# Antibody design notes: an ArsR-family transcriptional regulator

The target is a DNA-binding transcriptional regulator of the ArsR family from Micrococcales. The binder is an antibody Fv, with one heavy and one light variable domain.

Target sequence: MIWSQSGKTREIDLQVRTLAHPGRSELRLDAVLSALSDPVRRQIVSQLADVPGEQACSAFQLPVSKSTSTHHFRVLREAGVIEQHYRGTAILNSLRAADLEAQFPGLLRAVLQAAIKEASATATAARPQAGQLNAEV

Starting design: VH: QVQLVQSGAEVKKPGSSVKVSCKASGGFSDFVIISWVRQAPGQGLEWMGGIGLLIDKPNYAQKFQGRVTITADESTSTAYMELSSLRSEDTAVYYCARHDYGSRESVWFDIWGQGTMVTVSS VL: DIQMTQSPSTLSASVGDRVTITCRASQSILISLAWYQQKPGKAPKLLIYKASKLASGVPSRFSGSGSGTEFTLTISSLQPDDFATYYCQQNLRFPLTFGGGTKVEIK

Modelled complex:
Amino acid sequence: MIWSQSGKTREIDLQVRTLAHPGRSELRLDAVLSALSDPVRRQIVSQLADVPGEQACSAFQLPVSKSTSTHHFRVLREAGVIEQHYRGTAILNSLRAADLEAQFPGLLRAVLQAAIKEASATATAARPQAGQLNAEV
Amino acid sequence: QVQLVQSGAEVKKPGSSVKVSCKASGGFSDFVIISWVRQAPGQGLEWMGGIGLLIDKPNYAQKFQGRVTITADESTSTAYMELSSLRSEDTAVYYCARHDYGSRESVWFDIWGQGTMVTVSS
Amino acid sequence: DIQMTQSPSTLSASVGDRVTITCRASQSILISLAWYQQKPGKAPKLLIYKASKLASGVPSRFSGSGSGTEFTLTISSLQPDDFATYYCQQNLRFPLTFGGGTKVEIK
């Protein structure tokens, strides 16, 4: 269960609720890759990379239920892909880009660029083409 | 200690294009957005667009969509803004500014270039 | 787009005055608001980020408050160096948008 005294030497505000996050050295490749294998979770991460800044869960228009969305945010948090903080009653989300880059250089960039390329190829393939497809689709 | 250094002032005729550069003296990190903000004489600040280096994706304000192209060259740590079909109303100081979202603070526009005056006159 | 409405557009004040500038967003921006100071011929300088956090090197007489749609910048005791134009800016969503500015002038 969550202990409010974890990291007690840095904790100075006992009224602030915290959410558990793996430290930078605790990030595991398997967990990160599993977290990024889901298209809804890639949509969350892409939005955080595209409009960077802390965003409430309500700022995401996801094609799943609210309870499923909460699960997806938790998976990303527990893998260490995102950081979550309470702000009043809202939970704010941000990308742990520096931590991911320190432990897995190039991974986040490669995954996001591949996802964008895959989406672009799908959109292009839906259009009629005169006898030949572009390899970039 | 990062500084953004922009190219020099330009005088342009209506209908032409201008390309302003913005070089990061300490280099770009992967987790940076470089934005372009302009200010016409005596007027306020207007965001034109920006480019995220992680996914190499530009975002443009609708007002400038179709006239502005924002690019970056990571090998030279330089971002560019090109504005085409110039009009007298485009006379302004053009600033680049950065957002580094690789830090946990995620501070927007903590570093600005010195500005580039672009004058459009016939 | 999120519109930012800043008031007043011009403010006359004397050294030592308490100055309050307001900024209103057309929809909630949570705490994704920054304040900038700009002097003539210079680039804007970040004062406040995340609505209330002081940027490095900014004097403590500057403070920010608010969340959601209503925000304020306060200068507790105006100094000669503080006569400038101030802008708020939302950074929750693209396009990023600025308030129209508040020019603080000597009374």
């Amino acid at each position: 269960m969550i202990w409010s005294q974890s990291g007690k030497t840095r904790e100075i505000d006992l009224q602030v609720r915290t959410l558990a996050h793996p430290g930078r050295s605790e990030l595991r490749l398997d967990a990160v890759l599993s977290a990024l294998s889901d298209p809804v979770r890639r949509q969350i991460v892409s939005q955080l990379a595209d409009v960077p800044g802390e965003q409430a869960c309500s700022a995401f228009q996801l094609p799943v239920s609210k309870s499923t969305s909460t699960h997806h945010f938790r998976v990303l948090r527990e893998a260490g892909v995102i950081e979550q903080h309470y702000r009043g009653t809202a939970i704010l989300n941000s990308l742990r880009a520096a931590d991911l880059e320190a432990q897995f250089p190039g991974l986040l960039r490669a995954v996001l660029q591949a996802a964008i390329k895959e989406a672009s190829a799908t959109a292009t393939a839906a259009r009629p083409q005169a006898g030949q497809l572009n390899a970039e689709v | 200690q990062v500084q953004l250094v922009q190219s020099g002032a330009e005088v342009k005729k209506p209908g032409s294009s201008v390309k302003v550069s913005c070089k990061a003296s300490g280099g770009f990190s992967d987790f940076v957005i470089i934005s372009w903000v302009r200010q016409a004489p005596g007027q306020g600040l207007e965001w034109m667009g920006g480019i995220g280096l992680l996914i190499d994706k530009p975002n443009y304000a609708q007002k400038f969509q179709g006239r502005v192209t924002i690019t970056a060259d990571e090998s030279t740590s330089t971002a560019y803004m090109e504005l085409s079909s110039l009009r007298s109303e485009d006379t302004a100081v053009y600033y680049c500014a950065r957002h580094d979202y690789g830090s946990r603070e995620s501070v927007w526009f903590d570093i600005w270039g010195q500005g580039t005056m672009v004058t459009v006159s016939s | 787009d999120i519109q930012m409405t800043q008031s007043p557009s011009t403010l006359s004040a004397s050294v030592g005055d308490r100055v309050t500038i307001t900024c209103r967003a057309s929809q909630s921006i949570l705490i994704s608001l920054a304040w900038y100071q700009q002097k003539p011929g210079k680039a804007p300088k970040l004062l406040i980020y995340k609505a209330s956090k002081l940027a490095s090197g900014v004097p403590s007489r500057f403070s920010g408050s608010g969340s959601g749609t209503e925000f304020t910048l306060t200068i507790s005791s105006l100094q000669p160096d503080d006569f400038a134009t101030y802008y708020c800016q939302q950074n929750l969503r693209f396009p990023l948008t600025f308030g129209g500015g508040t020019k603080v002038e000597i009374k």

Residues are numbered sequentially along each chain. Structures and binding effects here are all model predictions, not measurements, and experiments could disagree.

The site combines helical surface with the target loop Val51 to Ala56. In the starting design, heavy Leu54 and Ile55 pack on target Leu112, flanked by Arg109 and Ile116. Heavy Asp30 pairs with target Arg109, and heavy Lys57 with target Asp50. Heavy Phe31 lies on target Ala97 and Glu101. The light chain covers target Arg87 with Ile31, and Val51 and Pro52 with Phe94.

Each design below mutates the current lead, which changes only when a design is predicted to bind better.

## 1. Heavy Asn59→Arg

Asn59, in CDR-H2, hydrogen-bonds to target Asp50. Introduced into the binder, Asn59→Arg gives a predicted affinity that is conserved, so the current lead stays as it is. Arg59 replaces the hydrogen bond with a salt bridge to Asp50. Heavy Lys57 already pairs with that acid, so a second positive charge may add little.

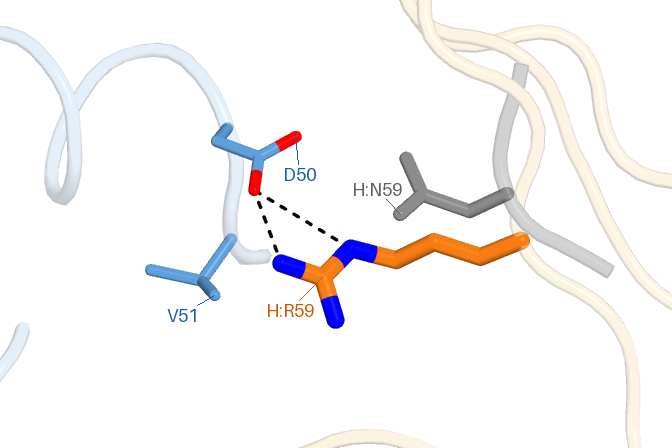
Heavy Asn59→Arg with target Asp50 and Val51; old side chain gray, new one orange, target residues blue. Throughout, dashed lines are the polar contacts of just the one model drawn; the text goes by what most predictions agree on, which may be fewer bonds.

## 2. Light Phe94→Trp

Phe94, in CDR-L3, packs on target Val51 and Pro52. The variant Phe94→Trp has a higher predicted target affinity than the current lead and replaces it. Trp94 still packs on Val51, though its contact with Pro52 is no longer clear. The larger aromatic surface may help, but the contacts alone don't explain the gain.

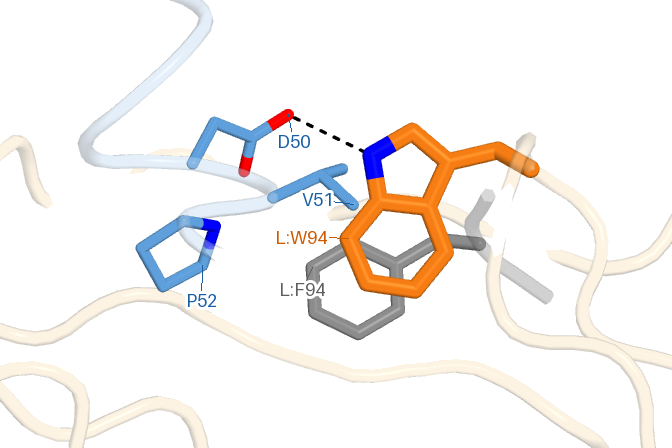
Light Phe94→Trp with target Asp50, Val51 and Pro52.

## 3. Heavy Tyr101→Trp/Arg104→Asp with light Ser52→Trp/Leu92→Trp

Heavy Tyr101 packs on target Ala49 and Leu95 and hydrogen-bonds to the Ala49 backbone. Heavy Arg104 pairs with target Asp99. Light Ser52 and Leu92 make only marginal contacts. Predicted binding after the four mutations is on par with that of the current lead, which is kept. Trp101 loses the hydrogen bond but extends its packing to Ala97. Asp104 now pairs with target Arg24, yet sits near the like-charged Asp99. Trp92 packs on Gly53 and Glu54, while Trp52 finds no steady contact. Gains and losses may cancel, though the mutations can't be separated.

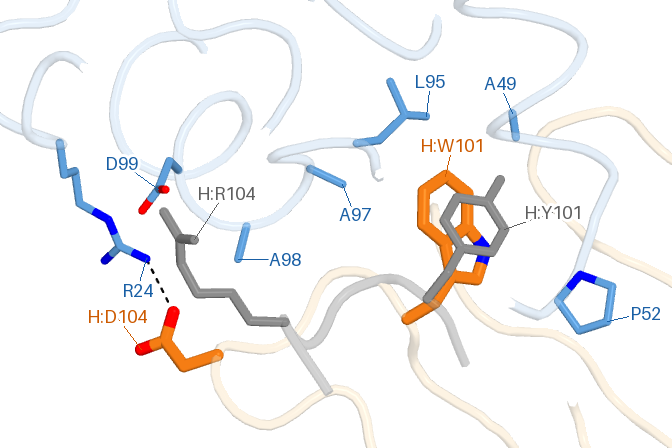
Heavy Tyr101→Trp and Arg104→Asp with target Arg24, Ala49, Pro52, Leu95, Ala97, Ala98 and Asp99.

## 4. Light Leu92→Asn

Leu92, in CDR-L3, lies loosely against target Val51, Glu54 and Gln55. From what the model says, Leu92→Asn likely has no effect on binding, and the current lead is retained. The backbone of Asn92 hydrogen-bonds to Gln55, while heavy Tyr101 loses its packing on Leu95. One modest gain may offset one modest loss.

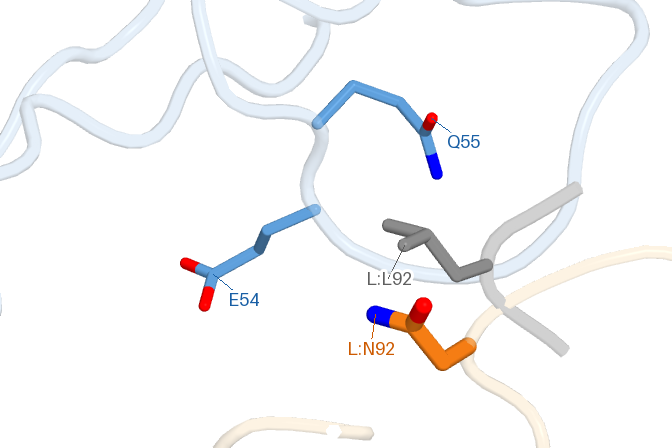
Light Leu92→Asn with target Glu54 and Gln55.

## 5. Light Ile31→Ser

Ile31, in CDR-L1, packs on target Arg87. Introduced into the binder, Ile31→Ser gives an affinity that is predicted to be conserved; the current lead doesn't change. The small, polar Ser31 hardly reaches Arg87, and heavy Tyr101 again loses Leu95. The Ile31 packing therefore seems to contribute little by itself.

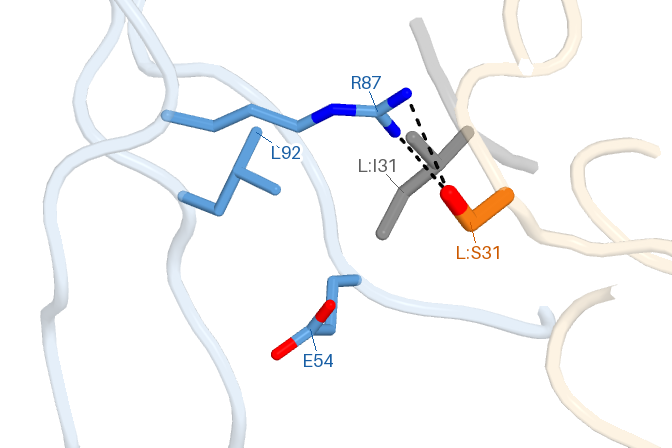
Light Ile31→Ser with target Glu54, Arg87 and Leu92.

## 6. Heavy Asn59→Tyr with light Asn91→Asp/Trp94→Lys

Heavy Asn59 hydrogen-bonds to target Asp50, light Trp94 packs on Val51, and light Asn91 has no steady contact. This triple variant has a lower predicted target affinity than the current lead, so none of its mutations is kept. Lys94 forms a salt bridge with Asp50 and still packs on Val51, but heavy Lys57 loses its own salt bridge to Asp50. Tyr59 and Asp91 touch nothing steadily. The new charge pair may merely replace the old one, at the cost of aromatic surface; which mutation does the harm is unresolved.

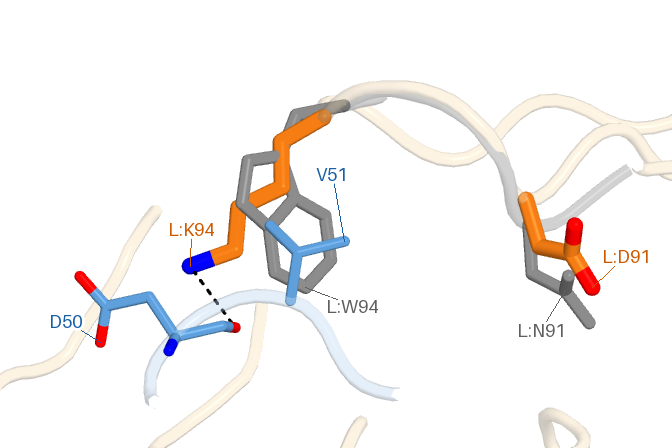
Light Trp94→Lys and Asn91→Asp with target Asp50 and Val51.

## 7. Light Ala55→Gly

Ala55, in CDR-L2, has no steady target contact. Binding after Ala55→Gly is predicted to be on par with that of the current lead, which carries on unchanged. Gly55 is equally remote. Small rearrangements appear elsewhere: heavy Leu54 reaches target Leu108, and heavy Tyr101 leaves Leu95. A minor change away from the target would be expected to matter little.

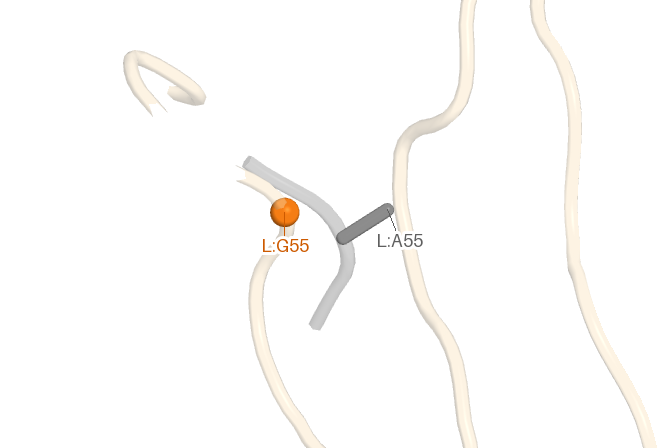
Light Ala55→Gly, with no target residue close enough to be drawn.

## 8. Heavy Ile33→Leu with light Ser32→Gly/Lys50→Thr

Light Lys50, in CDR-L2, packs on target Glu54 and forms a salt bridge with it. Light Ser32 grazes the same residue, and heavy Ile33 lies near Ala49 and Asp50. From what the model says, the three mutations together likely diminish binding by a large margin, and the current lead stands. Thr50 and Gly32 make no steady contact, Leu33 only skims Pro52, and the whole binder shifts on the target. Losing the positive charge opposite Glu54 is a plausible cause, but the design doesn't isolate it.

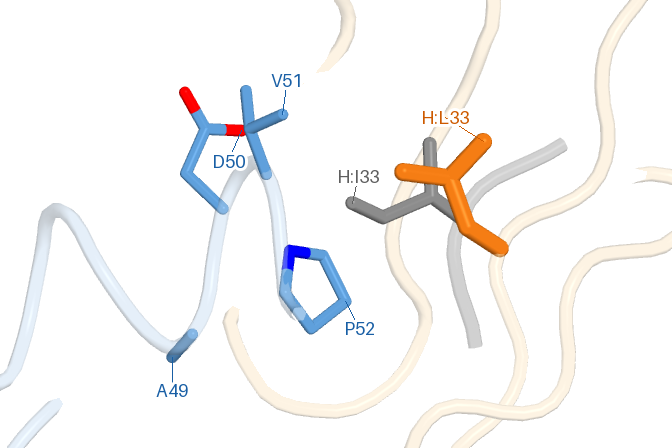
Heavy Ile33→Leu with target Ala49, Asp50, Val51 and Pro52.

## 9. Heavy Leu54→Asp

Leu54, in CDR-H2, packs on target Arg109 and Leu112, and its backbone hydrogen-bonds to Gln113. Introduced into the binder, Leu54→Asp gives a predicted affinity that is severely compromised, and the mutation is dropped. The model finds no placement it trusts, so the new contacts can't be read. A likely reason is that a charged side chain is a poor substitute for a greasy one against Leu112.

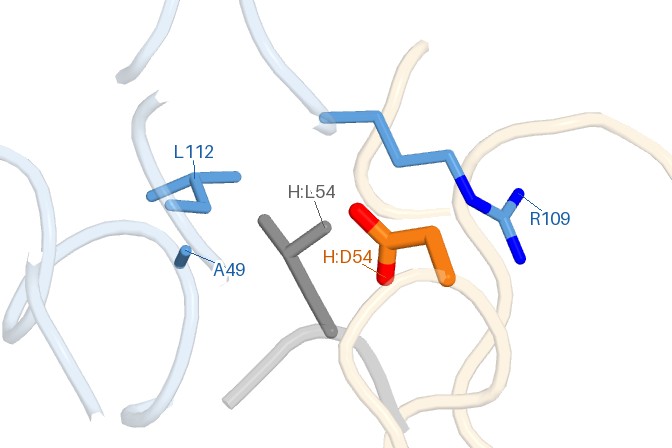
Heavy Leu54→Asp with target Ala49, Arg109 and Leu112.

## 10. Heavy Phe31→Tyr/Pro58→Glu with light Asn91→Tyr

Heavy Phe31, in CDR-H1, packs on target Ala97, Glu101 and Leu108. Heavy Pro58 and light Asn91 have no steady contact. This triple variant has a higher predicted target affinity than the current lead, and all three mutations are carried forward. Tyr31 keeps Ala97 and Glu101 and adds a hydrogen bond to Glu101. Tyr91 lightly touches Pro52 and Gly53, Glu58 touches nothing, and the heavy Leu53 backbone gains hydrogen bonds to Arg109 and Gln113. The added hydroxyl on residue 31 may help, but the credit remains shared.

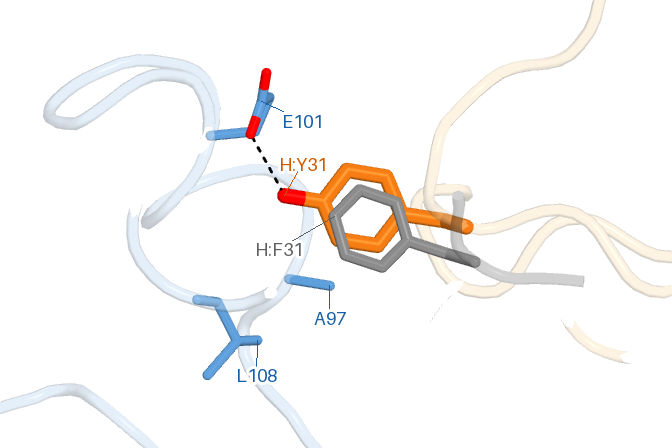
Heavy Phe31→Tyr with target Ala97, Glu101 and Leu108.

## 11. Light Ser32→Asn

Ser32, in CDR-L1, only brushes target Gly53 and Glu54. Binding after Ser32→Asn is predicted to be on par with that of the current lead, which remains in place. Asn32 packs on Gly53, and its side chain hydrogen-bonds to the Glu54 backbone. Meanwhile heavy Arg104 loses its salt bridge with Asp99, which may offset the gain.

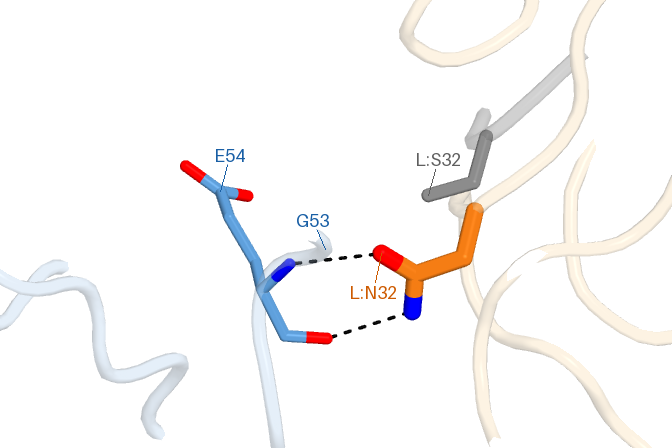
Light Ser32→Asn with target Gly53 and Glu54.

## 12. Heavy Leu53→Ala with light Ile31→Val/Arg93→His

The backbone of heavy Leu53 hydrogen-bonds to target Arg109 and Gln113. Light Ile31 packs on Arg87, and light Arg93 has no steady contact. From what the model says, the combination likely diminishes binding, and the current lead is kept. Ala53 holds Arg109 but not Gln113, while heavy Asp56 loses its contacts with both. Val31 still packs on Arg87, and His93 just meets Pro52. The weakened CDR-H2 contacts suggest Leu53→Ala as a contributor, without proving it.

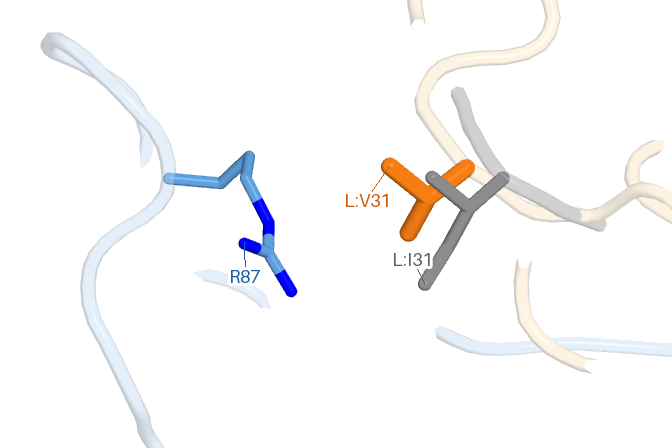
Light Ile31→Val with target Arg87.

## 13. Heavy Tyr101→Arg

Tyr101, in CDR-H3, packs on target Ala49 and hydrogen-bonds to its backbone. Introduced into the binder, Tyr101→Arg gives an affinity that is predicted to be improved, and Arg101 joins the current lead. Its side chain hydrogen-bonds to the backbones of Leu48, Ala49 and Val51 while still packing on Ala49. Heavy Tyr31 loses its hydrogen bond to Glu101. The gain probably reflects the longer side chain's greater capacity for hydrogen bonding.

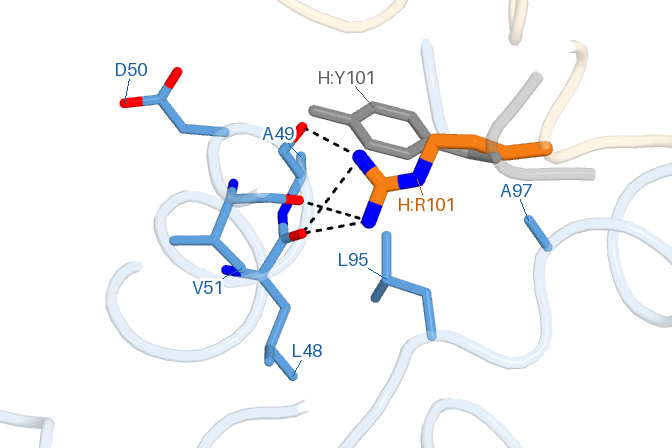
Heavy Tyr101→Arg with target Leu48, Ala49, Asp50, Val51, Leu95 and Ala97.

## 14. Heavy Phe28→Leu

Phe28, in CDR-H1, has no steady target contact. The variant Phe28→Leu has a lower predicted target affinity than the current lead, so Phe28 stays. Leu28 doesn't touch the target either, but the heavy Leu53 backbone loses its hydrogen bond to Gln113. The effect may be indirect; the contacts don't settle it.

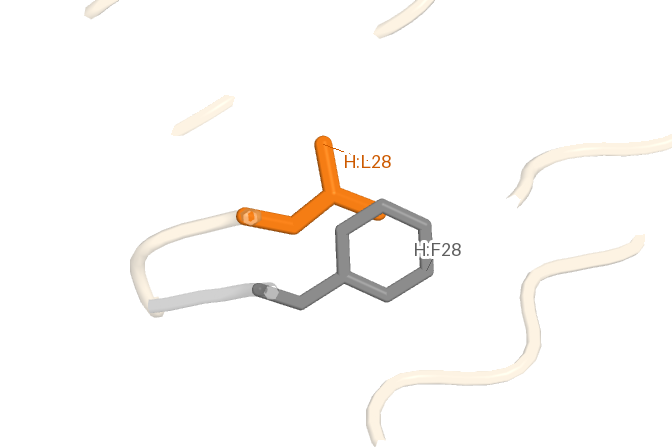
Heavy Phe28→Leu, with no target residue close enough to be drawn.

## 15. Light Leu30→Asn/Ser32→Asn/Tyr91→Val/Leu92→Asn

Leu30 packs on target Arg87 and Leu92. Light Tyr91 and Leu92 each form a backbone-to-backbone hydrogen bond with Gly53, and Ser32 has no steady contact. Binding after the four mutations is predicted to be better than that of the current lead, and all four are adopted. Asn32 packs on Gly53 and Glu54, and its side chain hydrogen-bonds to the Glu54 backbone. Val91 packs on Pro52 and keeps its backbone bond, the Asn92 backbone bonds to Gln55, and Asn30 retains Leu92. Heavy Asn59 loses Asp50. Polar side chains may suit this loop, but the gain belongs to the set.

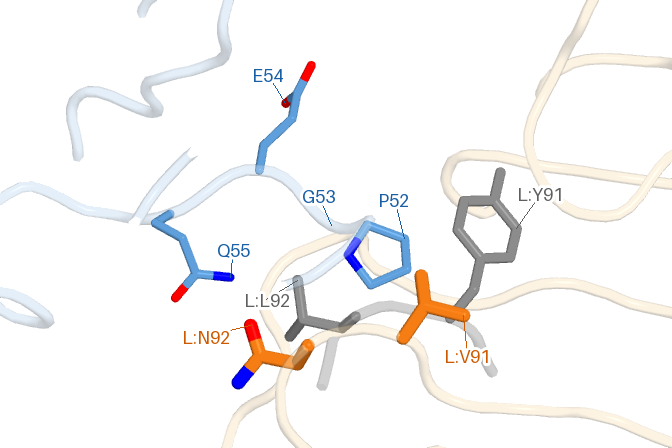
Light Leu92→Asn and Tyr91→Val with target Pro52, Gly53, Glu54 and Gln55.

## The final lead

The last design adopted is the overall best, predicted to bind far better than the starting design, with a confidently modelled interface.

Final design: VH: QVQLVQSGAEVKKPGSSVKVSCKASGGFSDYVIISWVRQAPGQGLEWMGGIGLLIDKENYAQKFQGRVTITADESTSTAYMELSSLRSEDTAVYYCARHDRGSRESVWFDIWGQGTMVTVSS VL: DIQMTQSPSTLSASVGDRVTITCRASQSININLAWYQQKPGKAPKLLIYKASKLASGVPSRFSGSGSGTEFTLTISSLQPDDFATYYCQQVNRWPLTFGGGTKVEIK

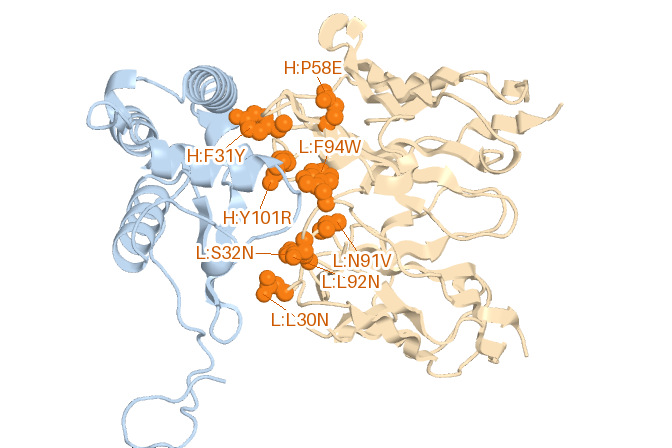
The whole final complex, with the target pale blue, the binder pale orange and the side chains that differ from the start shown as orange spheres.

## What this target wants from a binder

The predictions favor a greasy heavy-chain CDR-H2 against the target's helices. Leu54 is the clearest case, since an acid there is predicted to be ruinous. Heavy Phe28 also deserves keeping, despite making no direct contact.

Heavy position 101 favors arginine, which can hydrogen-bond to the exposed backbone from Leu48 to Val51. Light position 94 favors a broad aromatic, tryptophan over phenylalanine. Lysine there appears only in a weaker combination.

Charges should complement the target: heavy Asp30 faces Arg109, heavy Lys57 faces Asp50, and light Lys50 faces Glu54. Removing Lys50 coincides with a large predicted loss, though two other mutations share the blame.

Around the loop from Pro52 to Gln55, asparagine at light 32 and 92 is neutral alone but part of a favorable set. Tyrosine at heavy 31 likewise improves only in company. Heavy 59 accepts arginine, and light 31 accepts serine, with little predicted change, so neither position looks decisive.